Engineer: The target is a winged helix-turn-helix domain-containing protein from Enterococcus.

Target sequence: MKPLLYNYYIDYTKKDKTRLIILCLLHELRVISVQQLIDFFQIERLSAESTVYKHLNLLKTDGLIAQSKNGMHTFYYLTKEGHNYIGGYYTLPKVPEYNLQHHLQINDYLIKMLELCNNHPHFKAVVSERRKVYEVKDEK

Starting minibinder sequence: MILYAARVFSQRDEVFFYLIPAPKQETEEGEDRSIADAKKQAAENYSVQMGKKEPVAVTFFVFDVPDEELDDLMQELSEFIDKNFNQ

Computed backbone of the complex, before any changes:
């Protein structure tokens, strides 16, 4: 069983899978910091840090993600256009205005679990709540 | 044995973990049913703990572990969750 946080959104015949992974993560997590995204990509052995920065800039320029600040924290979130681009399940995930730091801390905990799991000999996969809808579509 | 470490995310931005062992499945359909059953169990555990029923989001960290190592893995994950959740 493979990691599922992003795989069922991705058409692997497309060249731009790094940008699709970022969009899918924002759909699952609502918000993410740059460092959290870099950590995720390192744990999953996907792309170098410089590649992450490059794709964030391209996605922002394309209007698929937006950048905002809460105090000293810079974070990204999915726009309506980005949600439509990946055919996102549910309504557009809302940015939690007053609980933002808490949501970012929850992401840090997810990343810590992924680090444990990636190094654990019995670890098999991550399965998210949103996976089920897109697996039905893929089975067609 | 399969061990599901279920991360439950509440509507109040609370995170809970439940460890749910399950029999290993031989087919994709069996795995899908096992995951659906584990989600029901996680939601039930949450409802019992909180004394109310409400929608939750569940993410599973899935382990395929020999039967004789299951208790050790459950202890390891419980300690990891305690240390990281209390920091």
């Amino acid at each position: 069983m493979k990691p599922l946080l992003y795989n069922y959104y991705i058409d692997y015949t497309k060249k731009d899978k790094t940008r699709l992974i970022i969009l899918c993560l924002l759909h699952e997590l609502r918000v993410i910091s740059v460092q959290q995204l870099i950590d995720f990509f390192q744990i999953e052995r996907l792309s170098a840090e410089s590649t992450v920065y490059k794709h964030l800039n391209l996605l922002k320029t394309d209007g698929l993600i937006a950048q905002s600040k809460n105090g000293m924290h810079t974070f990204y979130y999915l726009t309506k256009e980005g949600h439509n681009y990946i055919g996102g399940y549910y309504t557009l995930p809302k940015v939690p205005e007053y609980n933002l730091q808490h949501h970012l801390q929850i992401n840090d905990y997810l990343i810590k679990m992924l680090e444990l799991c990636n190094n654990h000999p019995h670890f098999k996969a991550v399965v998210s709540e949103r996976r089920k809808v897109y697996e039905v579509k893929d089975e067609k | 044995m399969i061990l599901y470490a279920a991360r439950v995310f509440s509507q109040r931005d609370e995170v809970f973990f439940y460890l749910i062992p399950a029999p290993k499945q031989e087919t994709e359909e069996g795995e899908d049913r096992s995951i659906a059953d584990a989600k029901k169990q996680a939601a039930e555990n949450y409802s019992v703990q909180m004394g109310k029923k409400e929608p939750v989001a569940v993410t599973f960290f899935v382990f395929d572990v020999p039967d004789e190592e299951l208790d050790d893995l459950m202890q390891e994950l419980s300690e990891f969750i305690d240390k990281n959740f209390n920091q």

Analyst: All structures and binding effects here are predicted, not measured.

Engineer: What does V62D+E69Y do to the binder?

Analyst: Computed binding goes down sharply. In the starting design, Val62 on strand 3 packs against the target's Lys124 and Ala125 and pairs with their backbone, while Glu69 on helix 2 hydrogen-bonds to target His122. The variant has no reliable pose. A charge in the paired strand may be costly, but either replacement could be responsible.

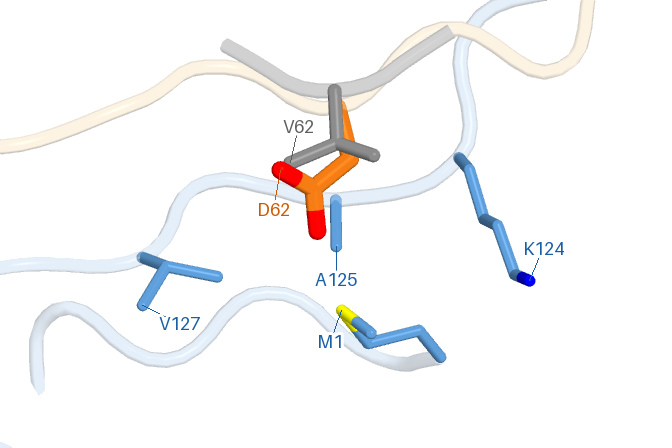
V62D overlaid on the earlier pose, with the old side chain gray, the new one orange, and target residues including Lys124 and Ala125 blue. Here and below, any dashes link polar atoms that lie close in one sampled model; a bond that most other predictions lack is treated as absent in the text.

Engineer: And D64M, further along strand 3?

Analyst: It is inferior by the score. Asp64 forms a backbone hydrogen bond with target His122, and the variant cannot be placed confidently. Methionine has the same backbone groups, so that bond alone doesn't explain the loss.

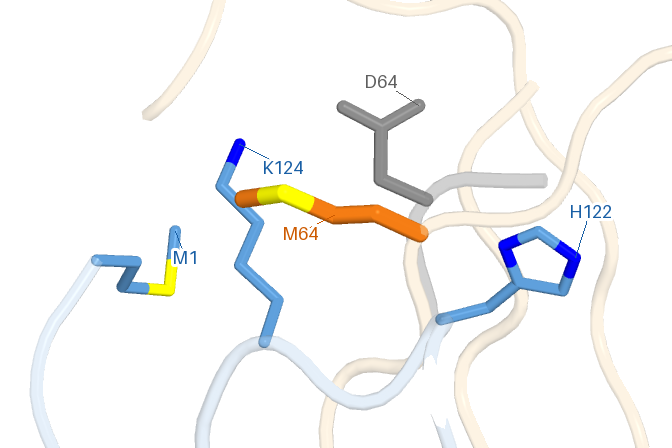
D64M overlaid on the earlier pose, near target His122 and Lys124.

Engineer: What about I35R, in helix 1?

Analyst: Computed binding holds level. Arginine rests against target Val127 as isoleucine does, presumably through its hydrocarbon stem. Its positive charge comes close to target Lys132, with no evident net cost.

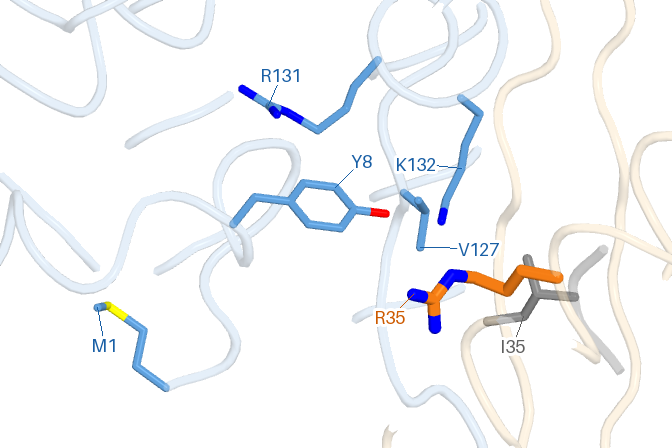
I35R with target Val127, Arg131 and Lys132.

Engineer: How does F9V, in strand 1, fare?

Analyst: It is about even by the score. Phe9 touches the target's His103 and Ile106. The smaller valine keeps only Ile106, which binder Asp13 now also reaches. The ring seems dispensable here, but the starting design remains the running best.

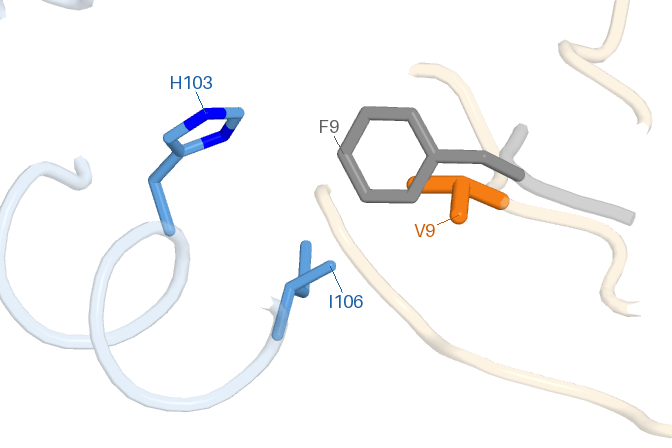
F9V with target His103 and Ile106.

Engineer: What happens with D64Q?

Analyst: Computed binding goes down a long way, leaving no dependable pose in which to check the backbone bond to target His122. Polar glutamine and nonpolar methionine both lose, suggesting that aspartate's short length or negative charge matters.

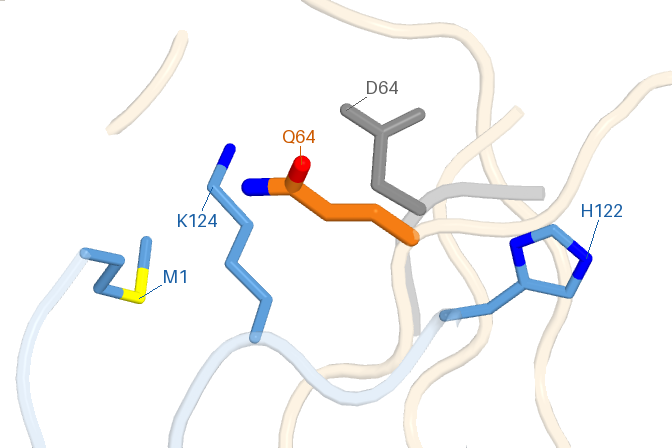
D64Q superimposed on the earlier pose, beside target His122 and Lys124.

Engineer: And F61Q+F63Q, both in strand 3?

Analyst: That step is far inferior by the score. Phe61 sits among the target's Leu110, Met113, Leu114, Cys117 and Val126, and Phe63 lies against its His120, His122 and Phe123. The variant's placement is uncertain. Polar amides probably cover this largely greasy surface poorly, though the two effects cannot be separated.

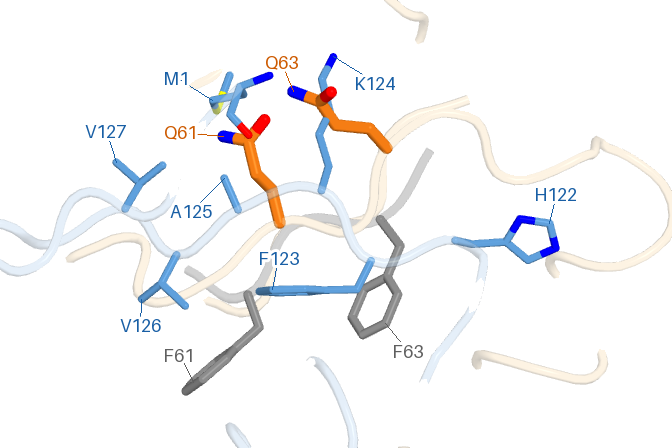
F61Q+F63Q overlaid on the earlier pose, with target His122, Phe123 and Val126.

Engineer: What does F61Y give?

Analyst: No real change in computed binding. Tyrosine keeps target Met113, Cys117 and Val126, and trades Leu110 and Leu114 for Phe123. Binder Thr59 gains target Ser128, while binder Val62 stops packing against Ala125. The retained ring probably preserves enough hydrophobic contact.

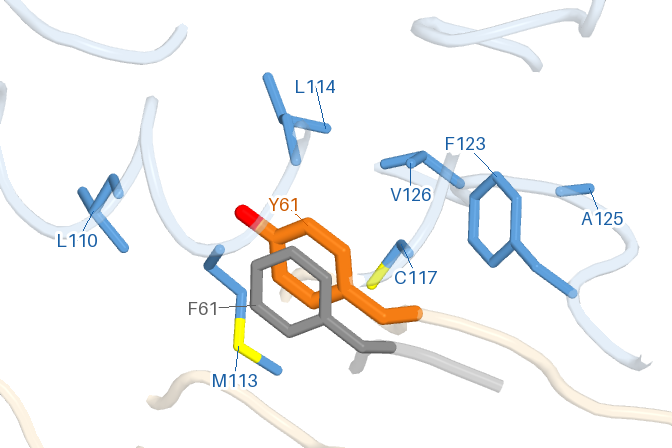
F61Y among target Met113, Cys117, Phe123 and Val126.

Engineer: How about F17V+I35W, in strand 2 and helix 1?

Analyst: The score is essentially unmoved. Val17 loses phenylalanine's contact with target Met113, while Trp35 keeps target Val127 and adds Lys132. Target Lys124 loses its salt bridge to binder Glu31 and its packing with Val62. Gains and losses may cancel, or each may matter little.

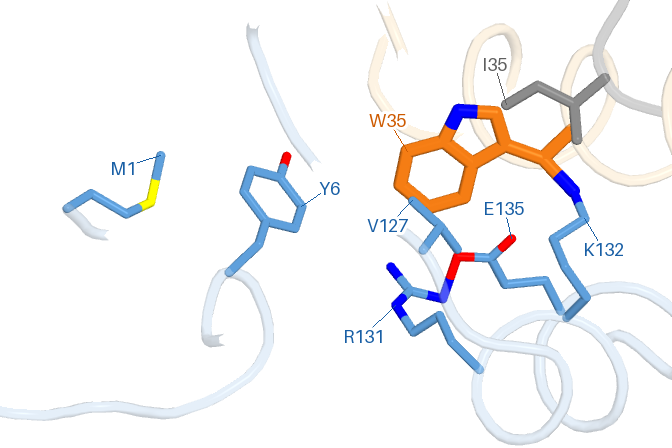
I35W with target Val127, Arg131 and Lys132.

Engineer: And E69H+F80D, both in helix 2?

Analyst: Computed binding goes down. His69 keeps the hydrogen bond to target His122 and also leans against it. Phe80 touches target Met113 and Leu116, whereas Asp80 reaches only Leu116. The binder shifts, gaining contacts with target Tyr109 and His102, but its Phe9 leaves Ile106, its Glu31 loses the salt bridge, and its Phe60 loses backbone pairing with Val127. A charge facing nonpolar residues is a plausible cause, though it isn't isolated.

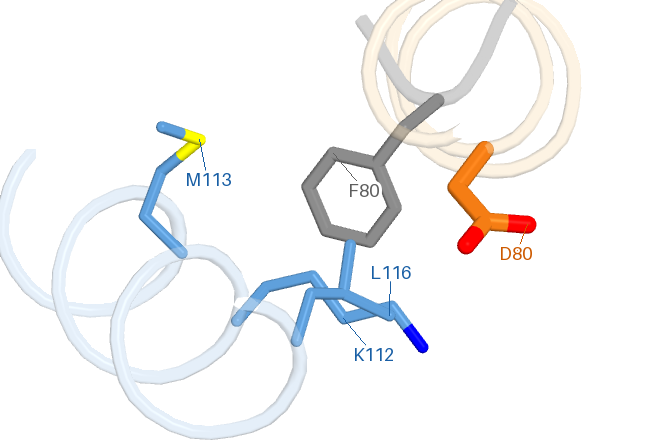
F80D with target Lys112, Met113 and Leu116.

Engineer: What comes of F60W+F63I?

Analyst: It is much inferior by the score, with no trustworthy pose. In the running best, Phe60 pairs with the backbone of target Val127, and Phe63 meets target His120, His122 and Phe123. Extra bulk at 60, the missing ring at 63, or both may disturb strand 3.

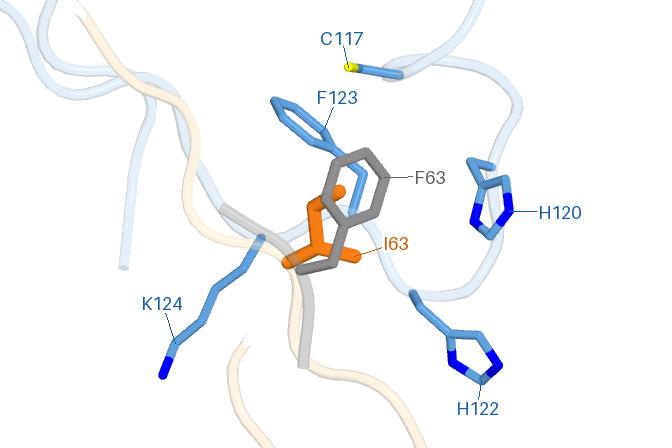
F63I overlaid on the earlier pose, near target His120, His122 and Phe123.

Engineer: And N84D, in helix 2?

Analyst: Computed binding stays about the same. Asn84 only grazes target Tyr109 and Lys112, and aspartate makes no lasting contact, so there seems little to lose. The starting design is still the running best.

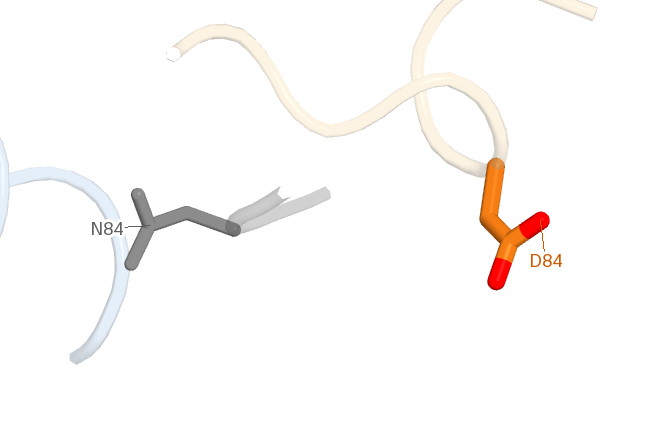
N84D, with the old binder overlaid on the new pose and no target residue near enough to draw.

Engineer: What does F60L do?

Analyst: Computed binding goes up, making this the running best. Leucine keeps the backbone bond to target Val127 and adds packing against it. Binder Lys39 now hydrogen-bonds to the backbone of target Ser128 and binder Ala57 meets Glu129, although binder Phe61 loses Cys117. A smaller hydrophobic side chain may let the paired strands fit more closely.

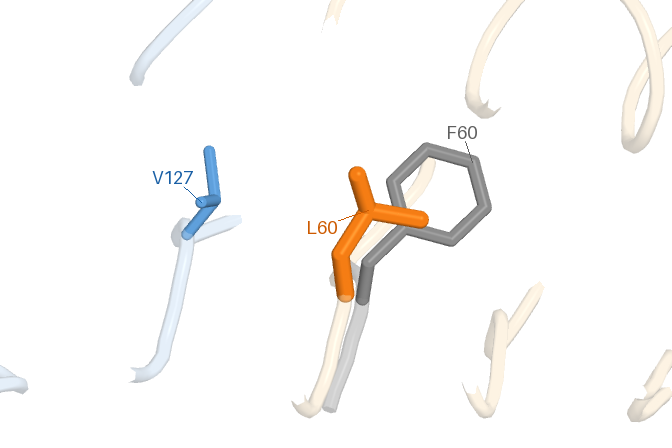
F60L beside target Val127.

Engineer: With Leu60 carried forward, what about R7Q in strand 1?

Analyst: It is far superior by the score and becomes the running best. Both side chains lie against target Tyr109, so the local contact doesn't explain the gain. Elsewhere, binder Asp13 meets target Gln105, binder Asp32 forms a salt bridge with Arg131, and binder Ile81 reaches Met113. Removing arginine's charge or length may help the wider interface settle.

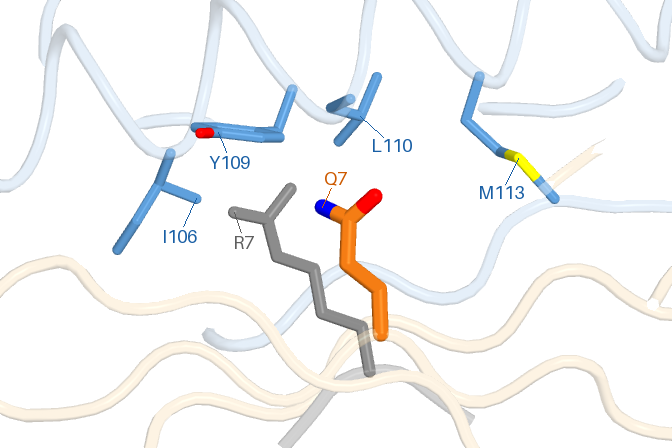
R7Q with target Ile106, Tyr109, Leu110 and Met113.

Engineer: And Q7M, at the same position?

Analyst: The two are comparable by the score, so Gln7 stays. Methionine also touches target Tyr109, while binder Ile81 loses target Met113. This suggests that being rid of arginine matters more than having glutamine's amide.

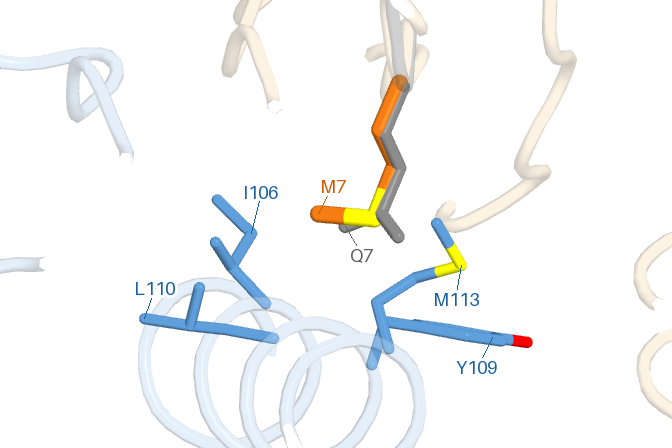
Q7M with target Tyr109 and Met113.

Engineer: How does F61I compare?

Analyst: Computed binding goes down, and Phe61 stays. Isoleucine retains target Met113, Phe123 and Val126 but misses Leu110. Binder Ile81 loses Met113, while binder Ala36 and Asp64 gain target Val133 and Lys124, respectively. Tyrosine also loses Leu110 without penalty, so the ring's size or flat shape probably matters more than that one contact.

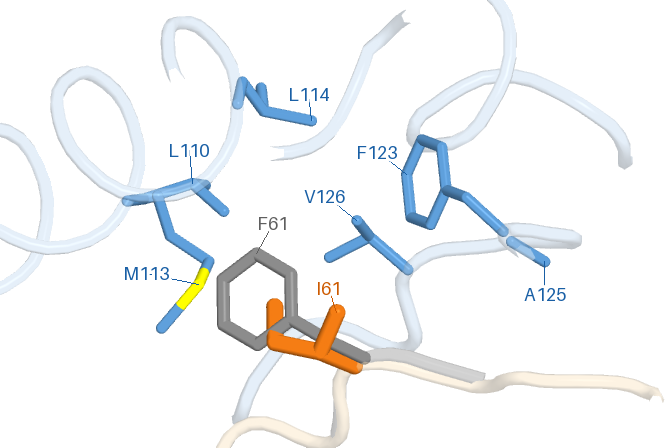
F61I among target Leu110, Met113, Phe123 and Val126.

Engineer: What about F9V+F80I?

Analyst: This step is superior by the score, and both replacements are kept. Val9 holds target Ile106 and Tyr109, giving up phenylalanine's contacts with His102 and Gln105. Phe80 has no stable contact by this stage, whereas Ile80 rests against target Leu116. Binder Asp13 gains a backbone hydrogen bond with Tyr109, and binder Ile35 and Ala36 reach target Val133. F9V alone is neutral, but in a different background, so neither replacement can take sole credit.

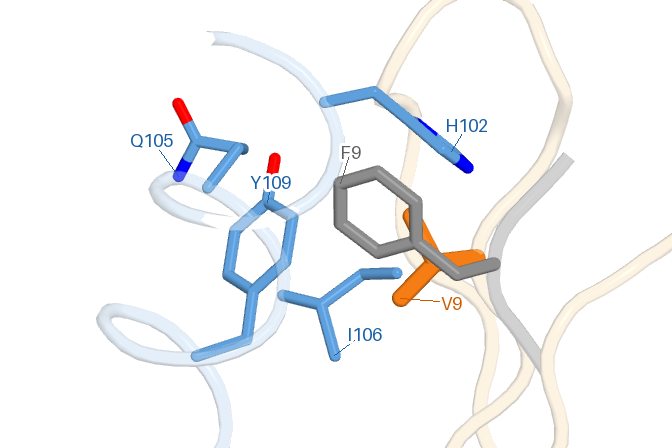
F9V with target His102, Gln105, Ile106 and Tyr109.

Engineer: Which design is best overall?

Analyst: The one carrying R7Q+F9V+F60L+F80I. It is far superior to the start by the score, and its predicted interface is confident.

Final sequence: MILYAAQVVSQRDEVFFYLIPAPKQETEEGEDRSIADAKKQAAENYSVQMGKKEPVAVTLFVFDVPDEELDDLMQELSEIIDKNFNQ

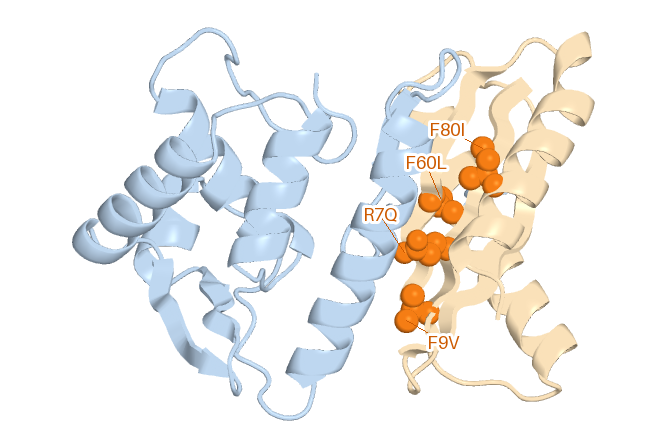
The whole complex, with the target pale blue, the binder pale orange and the side chains from R7Q+F9V+F60L+F80I as orange spheres.

Engineer: What does this target want from a binder?

Analyst: The predictions favor a strand, binder residues 60 to 64, that pairs with the target's backbone at His122, Lys124, Ala125 and Val127. Along it, they prefer leucine at 60, an aromatic ring at 61 for the patch around target Met113 and Val126, and aspartate at 64. Binder Val62, Phe63 and Glu69 are worth retaining, though that evidence comes only from paired replacements.

Against the target helix bearing Ile106, Tyr109 and Leu116, they favor uncharged glutamine or methionine at binder position 7, and valine at 9 together with isoleucine at 80. Positions 35 and 84 appear more tolerant. The predictions argue against arginine at 7, isoleucine at 61, and methionine or glutamine at 64. Less certainly, they disfavor tryptophan at 60 and swapping the hydrophobic side chains at 61, 62, 63 and 80 for amides or acids.